Designing a nanobody against a Bacillota polyketide cyclase

The target is a polyketide cyclase from Bacillota: MFEYSNKISSEVSVEKVWLNYKDVDNWAKWDSSIEHIELSGTFKKGTTGILKNFGMAPLEFVLTEVLEKESFSNKSELGPFSVVFTHTIVVEKNMVTIEHGVNVDGPDKNKVQEIGNLIASSIPDAMNKLLEISK

The starting nanobody, numbered sequentially along the chain like the target: QVQLQESGGGLVQPGGSLRLSCAASGSSRIVLYAGWYRQTPGNQRELVATIFRRGRELYADSLKGRFTISRENAENTVYLQMNSLKPEDTAIYYCKYVFEKDESDSDSYWGQGTQVTVSS

In silico complex, binder last:
Amino acid sequence: MFEYSNKISSEVSVEKVWLNYKDVDNWAKWDSSIEHIELSGTFKKGTTGILKNFGMAPLEFVLTEVLEKESFSNKSELGPFSVVFTHTIVVEKNMVTIEHGVNVDGPDKNKVQEIGNLIASSIPDAMNKLLEISK
Amino acid sequence: QVQLQESGGGLVQPGGSLRLSCAASGSSRIVLYAGWYRQTPGNQRELVATIFRRGRELYADSLKGRFTISRENAENTVYLQMNSLKPEDTAIYYCKYVFEKDESDSDSYWGQGTQVTVSS
């Protein structure tokens, strides 16, 4: 299993951060690894979509957890591999901390590591851009 | 009850063309997206092409320019035009429809699979 997460704190509106999370079809504006993404319905648990990252196969995903202004997760299958993205928001006083995580699991430990490293490499930059557009 | 009817597969020589079709019946629910997957023996299904409700098309990178997905809304049918076929395109092709959620029914459905064989 590959596990990675990154945390960043900023003085931003939790409402704006959450609106940018909900606006799934426009995630490419802050996550430059995304070629195309489309959510098939409302931003709630069970809604499906398709994500295409540059250099990777397109993947169906499902929203597996959605807690308003607190967290959401989405899961995809990449052949025999599973990919789970996690997103959390914590507010302390006037600071908002976001955490983006990815978990990759499946057969062939080397391929799990390769997939995980490729996905994780774009997470910090995407988080910074998300916070920048949420100010 | 949703039923998917696939057609258009078969045997073709390299460089040839085939057009797959998949008609959905048995539901008045809105189709959110539909598309085609393919599977070779011993491997997992891979997405070939998808067309979304608003008409946007998405393709696997290796297939761009050779395959075209399209939709006929009046008949609730999606098509996959496959041109310049190569032996590595040999696979079972499955259509998939994803509908807006209904508490009493499944949200997604697979076709039975259509064999495409590209061989000289």
């Amino acid at each position: 299993m590959f596990e990675y997460s990154n945390k960043i704190s900023s003085e931003v509106s939790v409402e704006k951060v959450w609106l940018n999370y909900k606006d799934v079809d426009n995630w490419a504006k802050w996550d430059s690894s995304i070629e195309h993404i489309e959510l098939s319905g409302t931003f709630k648990k069970g809604t499906t979509g398709i994500l295409k990252n540059f250099g990777m196969a397109p993947l169906e995903f499902v929203l597996t957890e959605v807690l308003e202004k607190e967290s959401f997760s989405n899961k995809s299958e990449l052949g025999p591999f599973s990919v789970v993205f996690t997103h959390t928001i914590v507010v302390e006083k006037n600071m908002v901390t976001i955490e983006h995580g990815v978990n990759v699991d499946g057969p062939d430990k080397n391929k799990v590591q390769e997939i995980g490293n490729l996905i994780a490499s774009s997470i910090p930059d995407a988080m910074n851009k998300l916070l920048e557009i949420s100010k | 009850q949703v039923q998917l009817q696939e057609s258009g597969g078969g045997l073709v020589q390299p460089g040839g063309s085939l057009r797959l079709s998949c008609a959905a019946s048995g539901s008045s629910r809105i189709v959110l997206y539909a598309g085609w997957y393919r599977q070779t023996p011993g491997n997992q299904r891979e997405l070939v092409a998808t067309i979304f409700r608003r008409g946007r098309e998405l393709y696997a990178d290796s297939l761009k320019g050779r395959f075209t997905i399209s939709r006929e809304n009046a008949e609730n049918t999606v098509y996959l035009q496959m041109n310049s076929l190569k032996p590595e395109d040999t696979a079972i092709y499955y259509c998939k429809y994803v509908f807006e959620k209904d508490e009493s029914d499944s949200d997604s459905y697979w076709g039975q699979g259509t064999q495409v064989t590209v061989s000289s």

All structures and binding effects here are predicted rather than measured, and could be wrong.

Would the replacement R56->I, in the binder's CDR2, give us a better binder than the starting one? No, it is predicted to be worse. Arginine lies against the target's H36 and hydrogen-bonds to it. With isoleucine the complex cannot be modelled reliably, perhaps because this short, branched side chain lacks both reach and a polar tip. The starting sequence remains our working design.

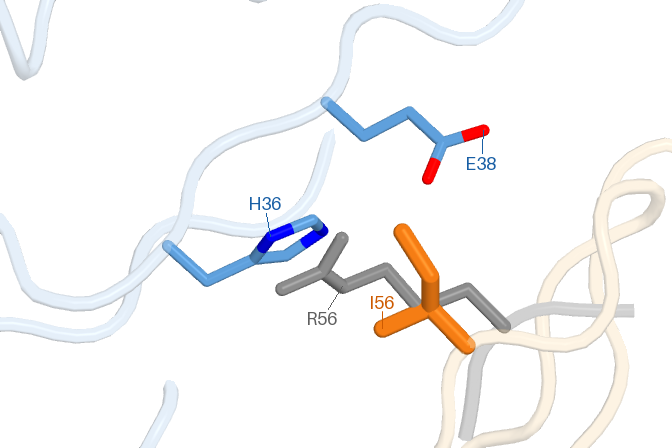
R56->I beside target H36 and E38, with the old side chain in gray, the new one in orange and target residues in blue. These views use one predicted model apiece and draw its polar contacts as dashes; the text goes by what most predictions agree on, which may be fewer bonds.

Suppose we introduce R56->Y instead: what happens to binding? It is predicted to stay about where it is. Tyrosine still rests against target H36, though the hydrogen bond is gone. A broad ring may compensate, but the nanobody also docks differently, so this is no simple exchange. We keep arginine.

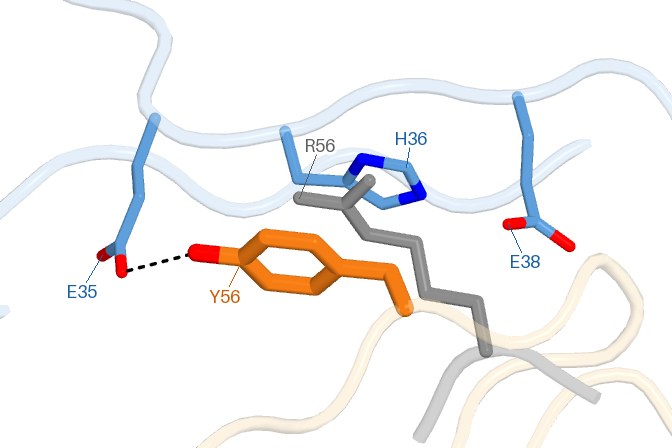
R56->Y with target E35, H36 and E38.

Might the R54->H variant, also in CDR2, bind more poorly? Yes, poorer binding is expected. The binder's R54 forms salt bridges with target D25 and E38, and with histidine no dependable binding mode emerges. Being shorter and mostly uncharged, histidine is probably a poor partner for those acids. Arginine stays.

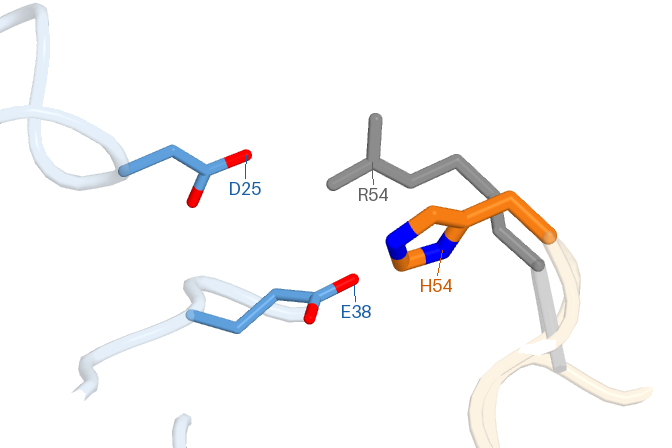
R54->H with target D25 and E38.

Would Y33->Q, in CDR1, improve on the working design? No, the prediction is a worse binder. Tyrosine lies against target S40 and I50 while hydrogen-bonding to T48 and E60. Glutamine can form hydrogen bonds too, yet the docking becomes uncertain, which suggests that the ring's shape and reach matter. We retain tyrosine.

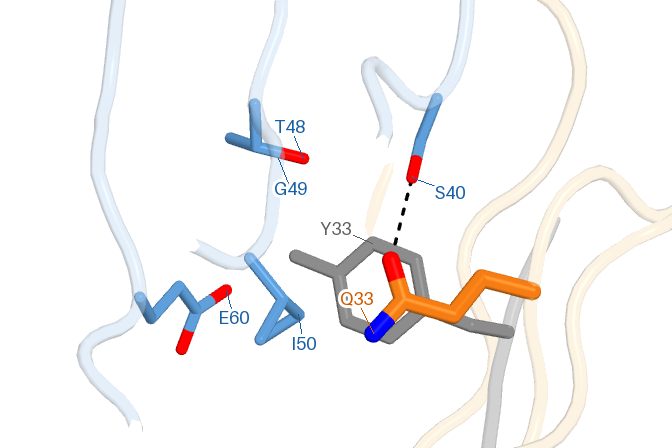
Y33->Q with target S40, T48, G49, I50 and E60.

What happens if we put T50->P into CDR2? Predicted binding increases. Threonine sat against target I50, whereas proline only grazes I50 and P58. Around it, the binder's L47 gains contact with target I50, F52 with H36 and A60 with A57, while L58 loses its contact with I50. The benefit therefore seems to come from the neighbours settling differently. P50 joins the working design.

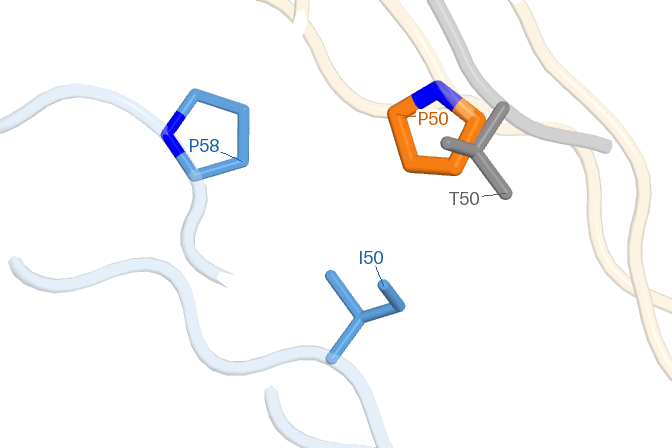
T50->P with target I50 and P58.

Should we expect R54->F to weaken binding? Yes, the computed binding is poorer. Phenylalanine cannot form arginine's salt bridges to target D25 and E38, and the model finds no convincing placement. Taken with histidine, this suggests that a ring is no substitute for a long, positive side chain here. R54 stays.

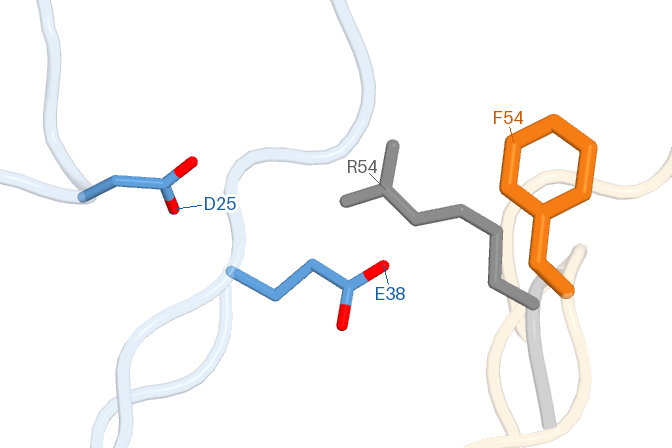
R54->F with target D25 and E38.

Would F52->W, in CDR2, give us a better binder? No, it is predicted to be far worse. Phenylalanine fits against target H36, E38 and I50, all on strands. Tryptophan is also aromatic, but leaves the complex without a well-defined arrangement. Its double ring may be too bulky for that spot, and we keep phenylalanine.

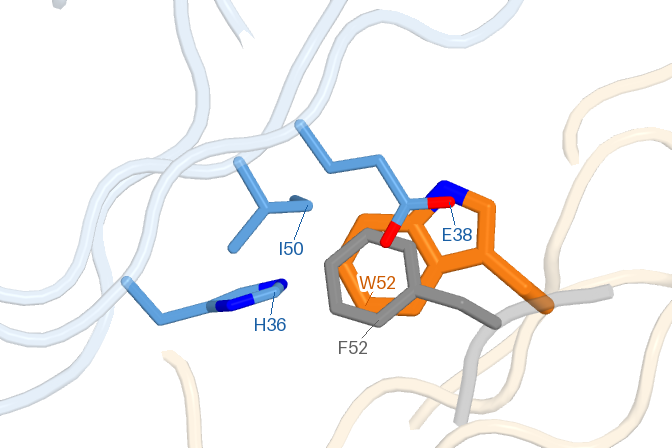
F52->W with target H36, E38 and I50.

Now take S104->G, in CDR3: how does binding respond? It is predicted to increase. Serine touched K44 in a target loop, while glycine just brushes S40, G41, T42 and T47. Meanwhile the binder's neighbouring D105 gains a salt bridge to K44. Glycine's flexibility may let CDR3 turn so that these charges meet. We carry G104 forward alongside P50.

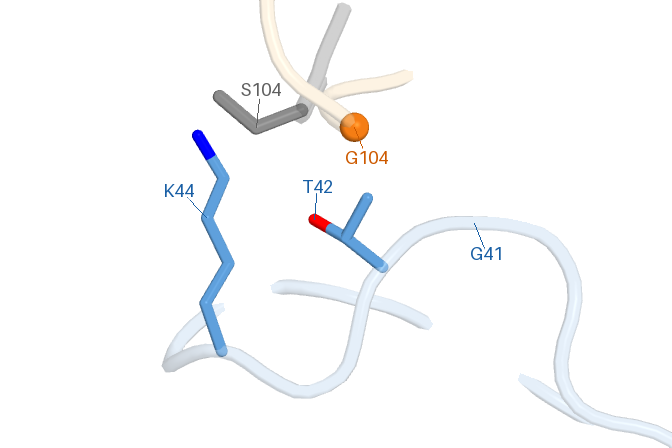
S104->G with target G41, T42 and K44.

Might L58->G, back in CDR2, bind more poorly? Yes, much poorer binding is expected. Leucine nestles against target H36, K52 and P58, and with glycine the docking is no longer trustworthy. Removing the side chain probably leaves a gap among those residues and may loosen the binder's backbone. Leucine stays.

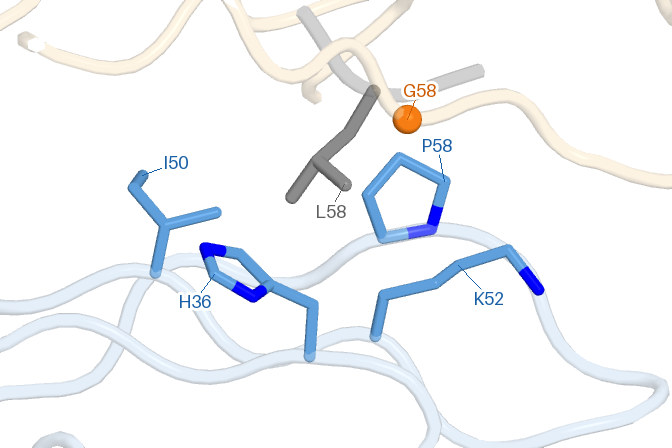
L58->G with target H36, I50, K52 and P58.

Would R56->G give us something better than we have now? No, a much worse binder is predicted. Arginine's hydrogen bond and close fit to target H36 both vanish, and glycine makes no lasting contact with the target. Since tyrosine held its own where isoleucine and glycine did not, this position seems to need a large side chain with a polar end. We keep R56.

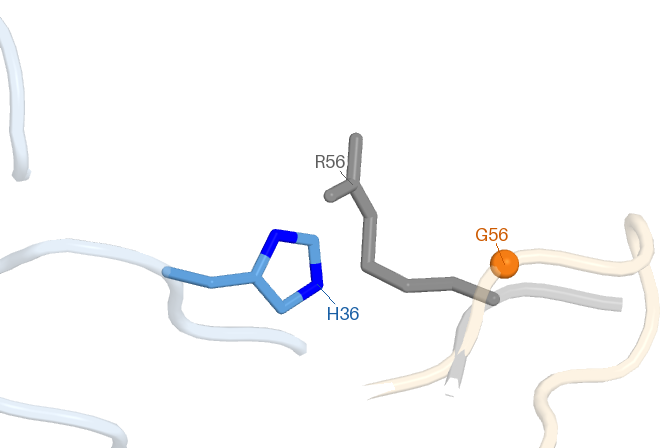
R56->G with target H36.

What does K96->P, in CDR3, do to binding? Predicted binding falls sharply. Lysine forms a salt bridge with target E60, and with proline no reliable complex is found. Proline removes the charge and also restricts the backbone, and this round cannot separate those effects. Lysine remains.

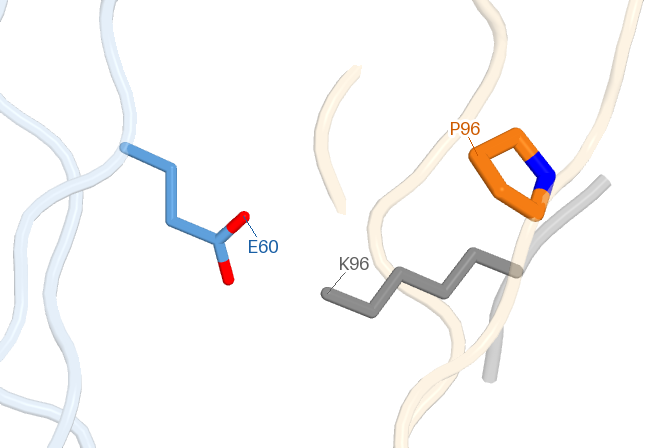
K96->P with target E60.

Might F52->W bind more poorly than the working design now that G104 is present? Yes, far poorer binding is again expected. Phenylalanine still lies against target H36, E38 and I50, and tryptophan again leaves the placement unresolved. The CDR3 change has apparently done nothing to accommodate a larger ring, so F52 stays.

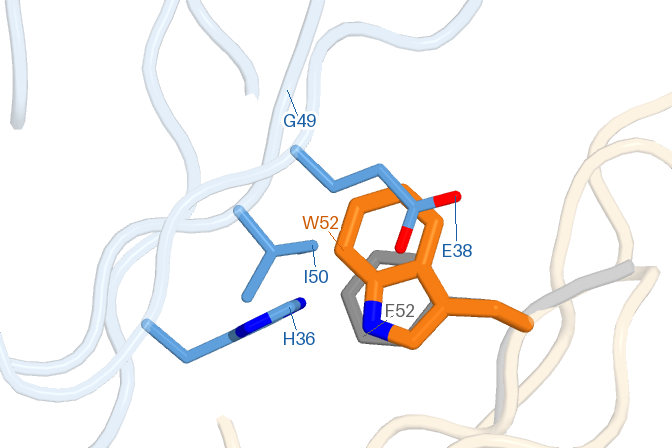
F52->W with target H36, E38, G49 and I50.

Would Y59->M, in CDR2, make a better binder? No, the prediction is a roughly equivalent one. Tyrosine and methionine both merely skim target K52 and P58, so little appears to be at stake in that contact. The binder's K64 also comes near the like-charged target K52, with no clear net cost. We stay with tyrosine.

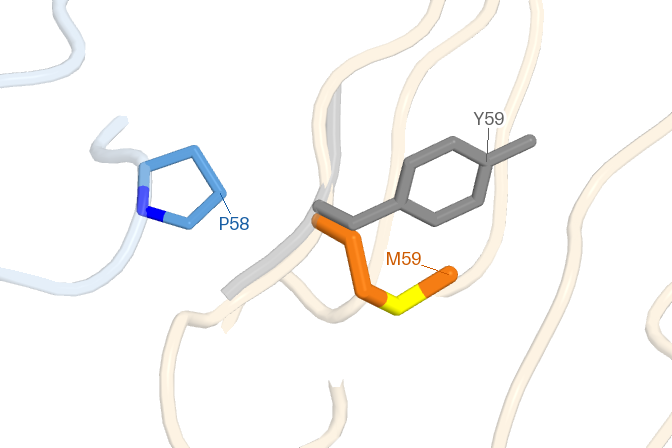
Y59->M with target P58.

And if we introduce Y59->H, what happens? Predicted binding drops steeply, and the nanobody has no clear position on the target. Tyrosine's faint contacts with target K52 and P58 do not explain this, especially as methionine was tolerated. Perhaps the more polar histidine supports the binder's own structure less well. Y59 is kept.

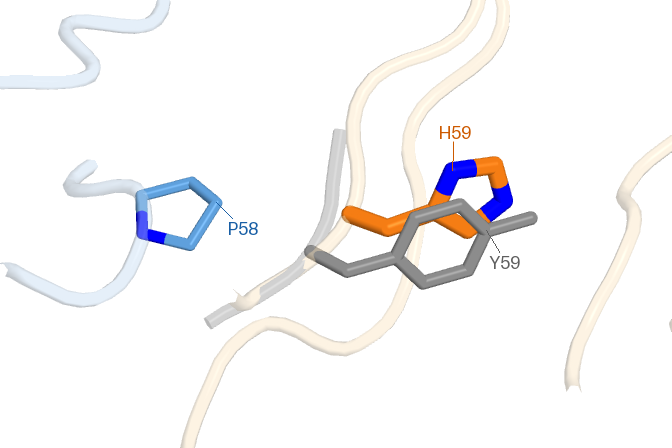
Y59->H with target P58.

Might the L32->A variant, in CDR1, bind more poorly? No, it is expected to bind far better. Alanine touches target S40 just as leucine did, and the binder's adjacent Y33 gains contact with target G49. A smaller side chain may let CDR1 settle closer. The salt bridge from binder D105 to target K44 is lost, so that pairing seems dispensable. A32 enters the working design.

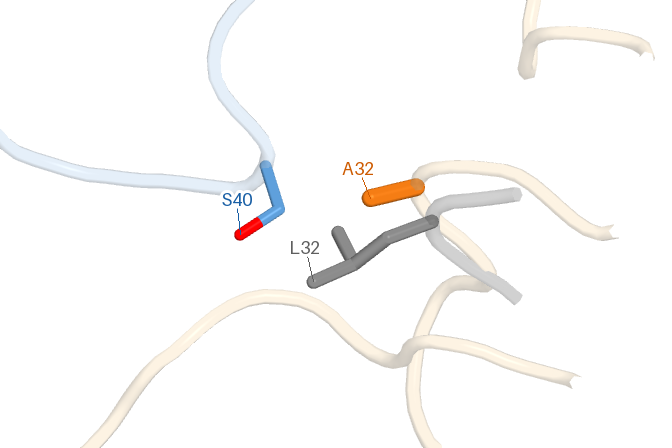
L32->A with target S40.

The best design overall combines L32->A, T50->P and S104->G, and is predicted to bind far better than the start, with a confidently modelled interface: QVQLQESGGGLVQPGGSLRLSCAASGSSRIVAYAGWYRQTPGNQRELVAPIFRRGRELYADSLKGRFTISRENAENTVYLQMNSLKPEDTAIYYCKYVFEKDEGDSDSYWGQGTQVTVSS

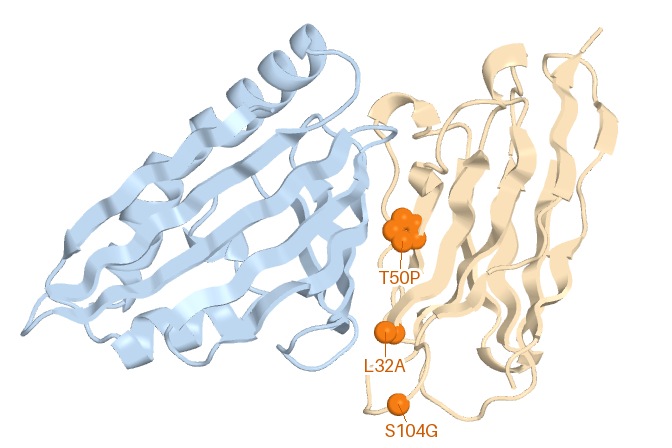
The whole final complex, with the target in pale blue, the binder in pale orange and side chains that differ from the start as orange spheres.

So what does this target want from a binder? The predictions favor close-fitting, nonpolar side chains around target I50 and P58. The binder's F52 covers H36, E38 and I50, its L58 meets H36, K52 and P58, and L47, P50 and A60 extend the contact across target I50, L59 and A57. Tyrosine is favored at binder position 33, where it combines a ring against the target with hydrogen bonds to T48, E60 and the G49 backbone.

They also favor polar partners around that patch. Target E60 takes a salt bridge from binder K96 and a hydrogen bond from Y37, while target K52 pairs with binder D61, although Y37 and D61 were never varied. Binder position 56 suits a large, polar-ended residue against target H36. Arginine was preferred at binder position 54, though its salt bridges are not among the final model's contacts.

Finally, the predictions favor small residues at binder positions 32 and 104 and proline at 50, all of which seem to help by repositioning their neighbours. They argue against enlarging F52 to tryptophan, putting glycine at 56 or 58, isoleucine at 56, glutamine at 33, histidine or phenylalanine at 54, or proline at 96. Histidine at 59 is also disfavored, a reminder that even a residue that hardly meets the target may not be free to change.